# Fitting a nanobody to an OmpA family protein

The nanobody covers a patch of an OmpA family protein where a helix lies beside a strand and the loop leading into it. Small nonpolar side chains make up much of this surface, with acidic ones around the edge.

Target sequence: MIRALLLLLAMMAPAAAQLRDFSCVGAERLEGDAVSLDFQRGADRLTPEAIAVLAPLAESGKAAPERNFCVLGFAASPEGGAQTASRLAARRARAVALQLSQLGIERDRVRAEARTRGFSTPREGRGVDRRAGARIILLPLS

Starting nanobody: QVQLVESGGGLVQAGGSLRLSCAASGSLSSINFMGWYRQAPGKQRELVAAITSEGVTVYADSVKGRFTLSRDNAKNTVYLQMNSLKPEDTAVYYCNVYDGRLYWGQGTQVTVSS

Structure prediction before any mutation:
Amino acid sequence: MIRALLLLLAMMAPAAAQLRDFSCVGAERLEGDAVSLDFQRGADRLTPEAIAVLAPLAESGKAAPERNFCVLGFAASPEGGAQTASRLAARRARAVALQLSQLGIERDRVRAEARTRGFSTPREGRGVDRRAGARIILLPLS
Amino acid sequence: QVQLVESGGGLVQAGGSLRLSCAASGSLSSINFMGWYRQAPGKQRELVAAITSEGVTVYADSVKGRFTLSRDNAKNTVYLQMNSLKPEDTAVYYCNVYDGRLYWGQGTQVTVSS
């Protein structure tokens, strides 16, 4: 009984430690299979609309199991300085990565990274939305 | 201003077919995806099918092989051909378009009777 339990615990532990070898450097400039998400000010919770924006991209990722995701989180410098913004950006990126996992994407295909600057998104035509809080890119094959 | 006009819903017997269409008009940027979602009573809204700007069509597992999504890029219109309909396909079907902002249609009821 004790030996069987220890073996089960050992078998459950190692899978989370492995990462695929890919880079998110420059990913914020990629177009194509990508979406941008809005967050409420100071928040890191995904809205139902953000989940609806992620869902088609997640399905594309499941259909192409060799392609990996970059999740880039953004925040403005809030009260409390740049360190608070960096933490919020990281929490946003992790919230999106968790949602991709809940949508069926393997965790080792996803890198979640904070960025210190916002990114541009289309808004009512060709405008730029500086309030966007995350960008998710399904990377092309190298 | 973006408008989504949905059509093609209705009542159909199990095993039957319906074709939904959704036309997007107005001030759209480059479209990242267009697609269909559905919501049955007491359930969360779920993806049915979507087509991306690169022409990749994706489907929920529950509809693969039965539903076909196509797009007319010149008209910004998507069509959902629904074949071999089952009672569990009964839902309100919503068209959506994402061009950096997410737009929803009003929904069209699909009812599949046994």

Nothing here is measured: every structure and outcome is a computed prediction. Residues are numbered sequentially along each chain, not by an antibody scheme.

At the start, the binder's Phe33, Tyr37, Leu47 and Ala50 gather around target Pro56 on the helix, while its Asn32 and Tyr98 hydrogen-bond to the strand's backbone. Each variant makes replacements in the binder and is compared with the working design, the best so far.

## Variant 1

Problem: What comes of changing asparagine 32 to phenylalanine, phenylalanine 33 to tyrosine and glycine 100 to arginine?

Solution: The variant is inferior by the score. Originally, Asn32 in CDR1 bonds to the backbone of target Ala34, Phe33 rests on target Pro56, and Gly100 in CDR3 has no steady partner. The variant has no reliable pose, so contacts cannot single out a cause.

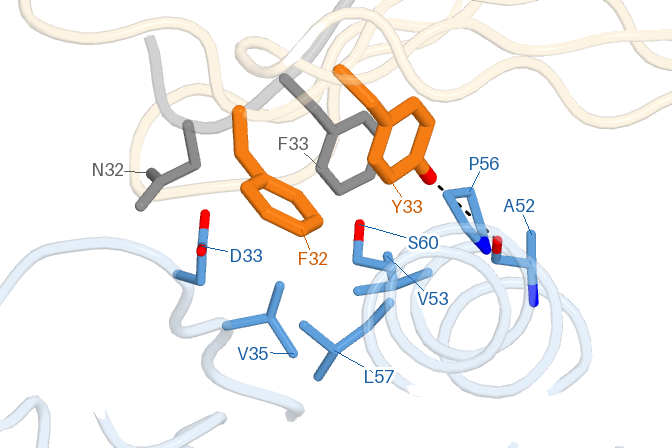
Asparagine 32 to phenylalanine and phenylalanine 33 to tyrosine near target Val35 and Pro56, with old side chains gray, new ones orange and target residues blue. Here and below, any dashes link polar atoms that lie close in one sampled model; only those that persist from model to model count as bonds in the text.

## Variant 2

Problem: How does serine 30 to histidine fare with phenylalanine 33 to tyrosine?

Solution: By the score, this pair is inferior. Ser30 in CDR1 has no steady contact to lose, and the new pose is uncertain. Both variants so far bring a hydroxyl toward the nonpolar target Pro56, which may be costly in this setting.

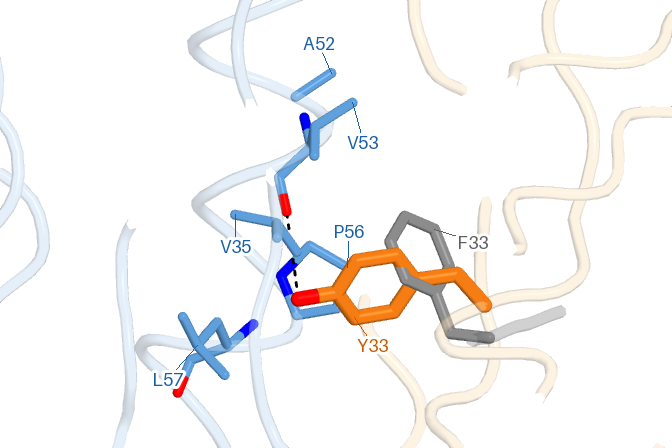
Phenylalanine 33 to tyrosine near target Val53, Pro56 and Leu57.

## Variant 3

Problem: What does asparagine 32 to phenylalanine do alone?

Solution: The score is essentially unchanged. The hydrogen bond to target Ala34 goes, and the ring only grazes that residue, so the bond appears dispensable. The starting nanobody remains the working design.

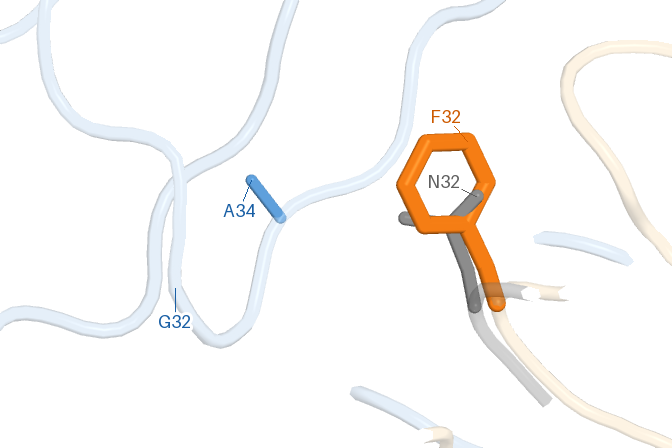
Asparagine 32 to phenylalanine beside target Gly32 and Ala34.

## Variant 4

Problem: What if asparagine 32 to phenylalanine comes with glycine 100 to arginine?

Solution: This variant is superior by the score and becomes the working design. The pose shifts, and Phe32 trades the backbone bond for packing against target Asp33, Val35 and Leu57, a largely nonpolar site suited to a ring. In CDR2, Val56 gains target Glu59 and Val58 gains target Pro56, while Leu47 leaves target Ala55 and Pro56, and Tyr98 leaves target Val53.

Arg100 is the only difference from variant 3, yet it has no steady contact, so its benefit is unexplained. Variant 1 differs from this one only by Tyr33, which is therefore harmful here.

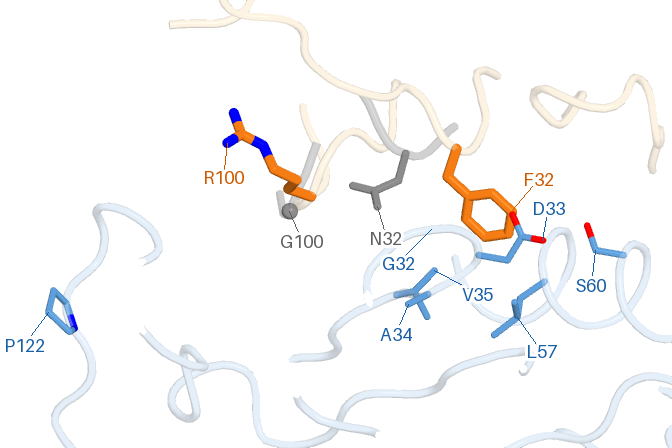
Asparagine 32 to phenylalanine and glycine 100 to arginine, with target Asp33, Val35 and Leu57.

## Variant 5

Problem: What follows from phenylalanine 32 to valine plus glutamate 54 to alanine?

Solution: The two designs are about level by the score. Val32 merely brushes target Gly32, Ala34 and Val35, and Val58 loses target Pro56. Ala54 touches nothing steadily but removes a negative charge near target Asp33, which may offset the lost packing. Neither replacement is kept.

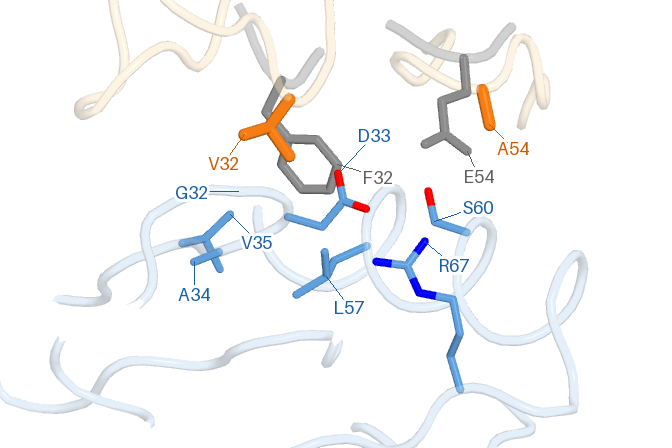
Phenylalanine 32 to valine and glutamate 54 to alanine, with target Asp33, Val35 and Arg67.

## Variant 6

Problem: What is the effect of serine 30 to histidine by itself?

Solution: It leaves the score about the same. Histidine reaches target Gly32, where serine has no steady contact, but this touch on the loop seems to add little. Ser30 stays.

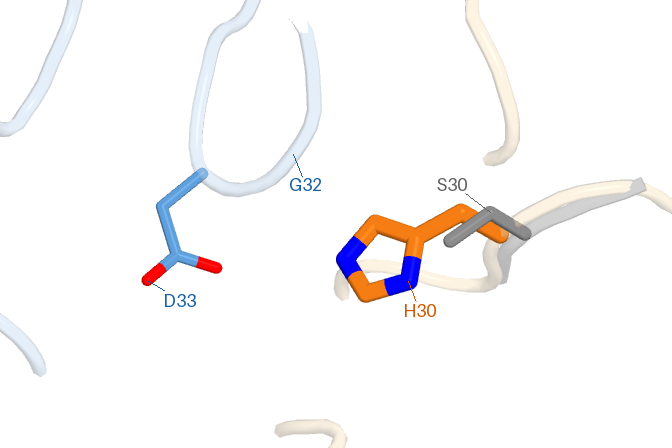
Serine 30 to histidine near target Gly32 and Asp33.

## Variant 7

Problem: How do phenylalanine 32 to tyrosine, phenylalanine 33 to tryptophan and valine 56 to histidine work together?

Solution: The combination is inferior by the score. In a shifted pose, residue 32 leaves target Asp33, Val35 and Leu57 for target Arg126. Trp33 keeps target Pro56 but loses Val53, and His56 loses target Glu59. Leu47, Tyr98 and Trp104 regain helix contacts, apparently too little to compensate.

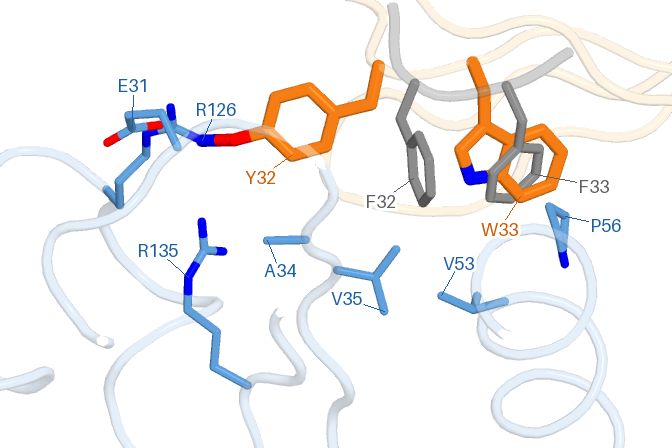
Phenylalanine 32 to tyrosine and phenylalanine 33 to tryptophan, with target Val35, Pro56 and Arg126.

## Variant 8

Problem: What happens with valine 58 to phenylalanine and tyrosine 98 to arginine?

Solution: The result is far inferior by the score. In the working design, Val58 lies against target Pro56 and Glu59, while Tyr98 in CDR3 covers target Val35 and bonds to the backbone of target Ser36. No dependable pose emerges. Crowding at the helix or a charge beside the nonpolar valine could be responsible.

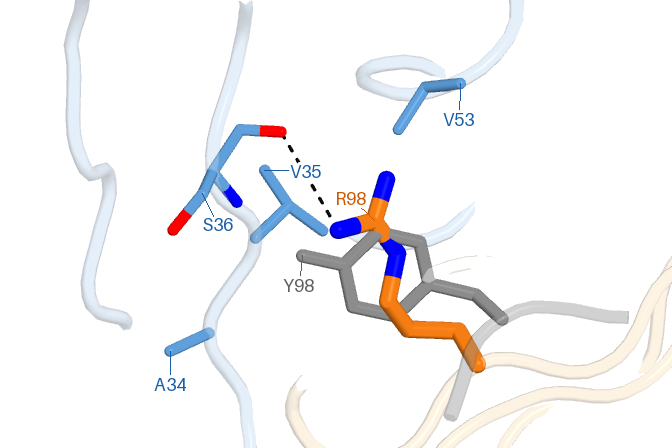
Tyrosine 98 to arginine near target Val35, Ser36 and Val53.

## Variant 9

Problem: What about threonine 52 to isoleucine, valine 58 to tryptophan and tyrosine 98 to lysine?

Solution: By the score, the trio is far inferior. Thr52 in CDR2, like Val58, originally touches target Pro56, and the variant cannot be placed reliably. Bulk at 58 again accompanies a positive charge at 98, so their effects remain entangled.

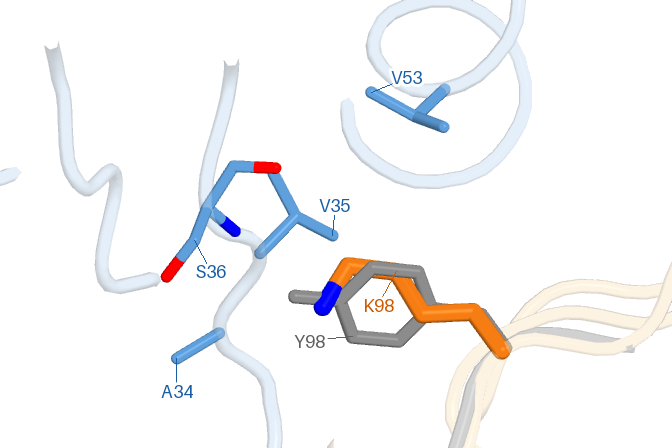
Tyrosine 98 to lysine, laid onto the earlier design's pose, near target Val35 and Ser36.

## Variant 10

Problem: Where do phenylalanine 33 to tyrosine, valine 56 to isoleucine and tyrosine 98 to glycine lead?

Solution: They give a variant that is superior by the score, and all three are carried forward. Tyr33 adds target Leu57 to Val53 and Pro56, and residue 56 moves from target Glu59 to the nonpolar Ala63. Gly98 gives up the bond to target Ser36 and only skims Val35. As the pose shifts, Ser30 meets target Gly32, Phe32 reaches target Leu138, and Ser53 hydrogen-bonds to target Asp33.

Removing the ring at 98 may make room for Tyr33, which would explain its earlier cost, but no variant isolates this.

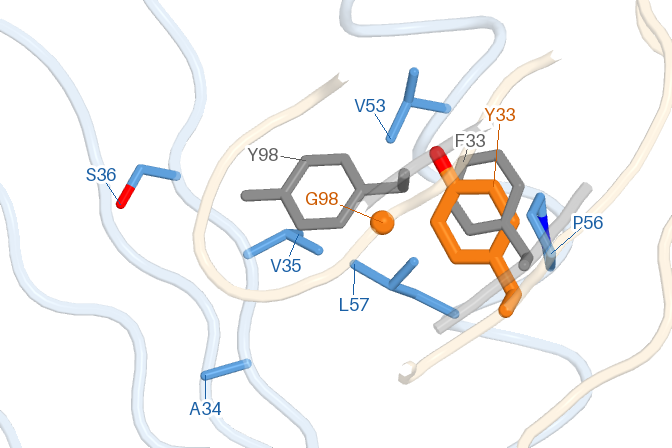
Phenylalanine 33 to tyrosine and tyrosine 98 to glycine, with target Val35, Val53, Pro56 and Leu57.

## Variant 11

Problem: What results from alanine 50 to valine with glycine 98 to tyrosine?

Solution: This pairing is far inferior by the score. Ala50 in CDR2 sits against target Pro56 and Gly98 just reaches target Val35; with both enlarged, no trustworthy pose is found. Tyr33 and Tyr98 may compete for space, though Val50 could also crowd the helix.

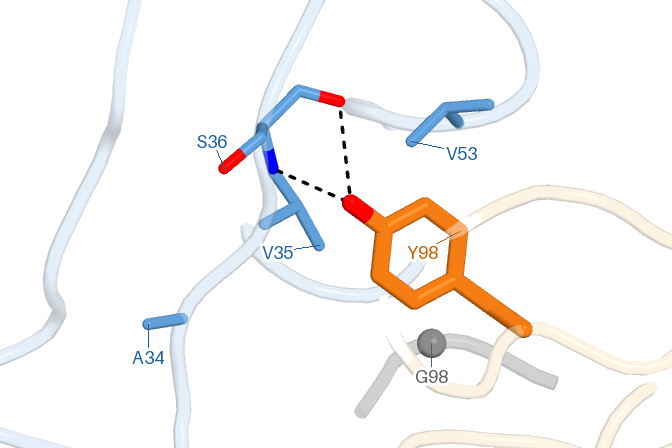
Glycine 98 to tyrosine near target Val35, Ser36 and Val53.

## Variant 12

Problem: What does serine 30 to histidine do in the current working design?

Solution: The replacement is superior by the score and is kept. Serine touches only target Gly32, whereas histidine also lies against target Asp33 and hydrogen-bonds to it. Histidine can donate a hydrogen bond to a carboxylate, and the pose from variant 10 probably brings it within a reach that variant 6 lacks.

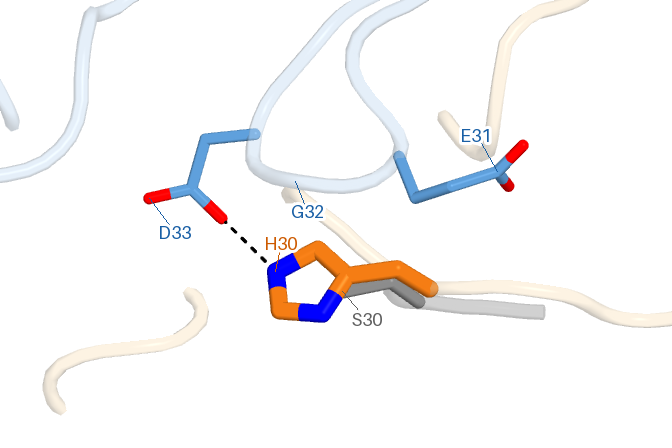
Serine 30 to histidine beside target Glu31, Gly32 and Asp33.

## Variant 13

Problem: How does the binder take isoleucine 31 to proline, phenylalanine 32 to leucine and glutamate 54 to proline?

Solution: The variant is far inferior by the score. Beforehand, Ile31 grazes target Asp33, Phe32 nestles among target Asp33, Ala34, Val35, Leu57, Ser60 and Leu138, and Glu54 forms a salt bridge with target Arg67. Afterward, the pose is unresolved. Prolines may distort both loops, and leucine may fill the ring's site poorly.

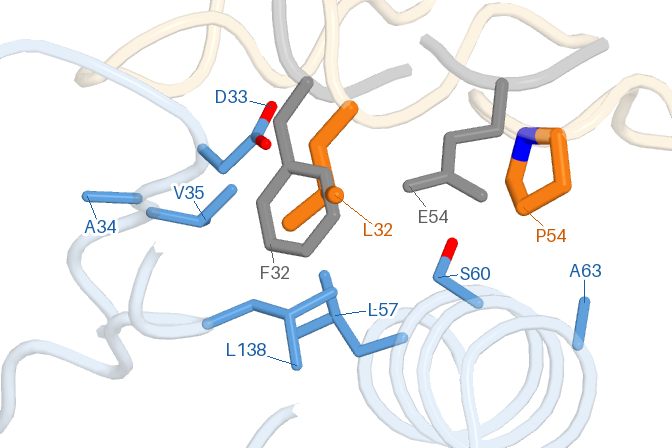
Phenylalanine 32 to leucine and glutamate 54 to proline, with target Asp33, Val35, Leu57 and Leu138.

## Variant 14

Problem: What do phenylalanine 32 to tyrosine and isoleucine 56 to threonine bring?

Solution: By the score, the outcome is far inferior. Both add a hydroxyl at a largely nonpolar contact, Phe32's site around target Val35 and Leu57 or Ile56's at target Ala63. With no reliable pose, the cost of burying polar groups is only a plausible explanation.

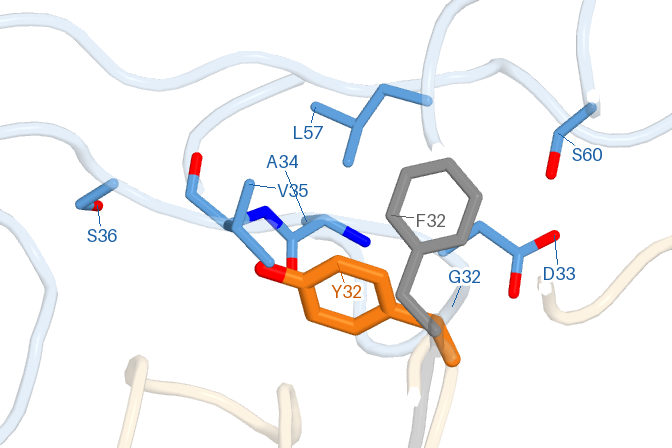
Phenylalanine 32 to tyrosine, laid onto the earlier design's pose, with target Val35, Leu57 and Ser60.

## Variant 15

Problem: What if phenylalanine 32 to tyrosine is paired with leucine 102 to phenylalanine?

Solution: This variant is also far inferior by the score. Leu102 in CDR3 originally covers target Val35 and Val53, where a ring might be too bulky, and the new pose is uncertain. Every variant with Tyr32 loses ground, suggesting its hydroxyl fits badly, though it is never tested alone.

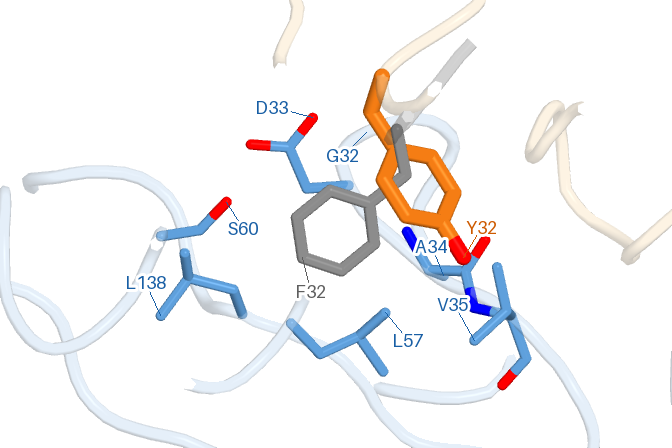
Phenylalanine 32 to tyrosine, laid onto the earlier design's pose, with target Val35, Leu57 and Leu138.

## Variant 16

Problem: How do serine 53 to methionine and valine 58 to phenylalanine turn out?

Solution: The score rates them far inferior, and no credible pose results. Methionine cannot supply Ser53's hydrogen bond to target Asp33, and phenylalanine may be too large for Val58's place against target Glu59. Either could explain the loss.

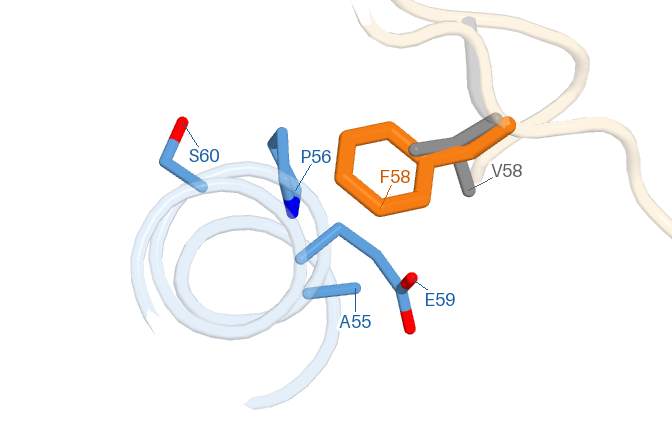
Valine 58 to phenylalanine, laid onto the earlier design's pose, near target Pro56 and Glu59.

## The resulting design

Variant 12 is the best overall, far superior to the start by the score, with a confidently predicted interface. It carries His30, Phe32, Tyr33, Ile56, Gly98 and Arg100.

Final nanobody: QVQLVESGGGLVQAGGSLRLSCAASGSLSHIFYMGWYRQAPGKQRELVAAITSEGITVYADSVKGRFTLSRDNAKNTVYLQMNSLKPEDTAVYYCNVGDRRLYWGQGTQVTVSS

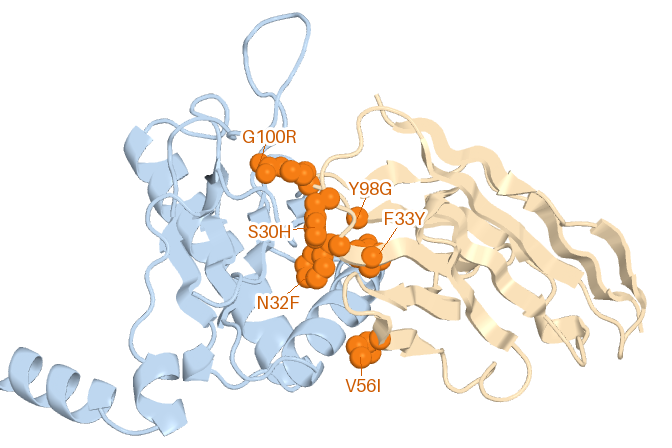
The whole final complex, with the target pale blue, the binder pale orange and side chains that differ from the start as orange spheres.

## What this target wants

The predictions favor nonpolar packing between the target's strand and helix: Phe32 against target Val35, Leu57 and Leu138, Tyr33 across target Val53, Pro56 and Leu57, and Leu102 on target Val35 and Val53. Tyr33 is favored only in designs with Gly98 and Ile56. Along the helix, compact Ala50, Ile56 and Val58 meet target Pro56, Ala63 and Glu59, while framework Tyr37 bonds to the backbone of target Ala52.

At the edge, the predictions favor hydrogen-bond donors at 30 and 53 for target Asp33, and retain Glu54 opposite target Arg67. Arg100 ends up bonding to target Leu30, Ala34 and Ser36, largely through backbone atoms, despite the like charge of target Arg135 nearby.

They disfavor tyrosine at 32, aromatic rings at 58, positive charges at 98, prolines at 31 and 54, and extra bulk at 50 or 102. Each of these is tested only alongside other replacements, so the warnings are provisional.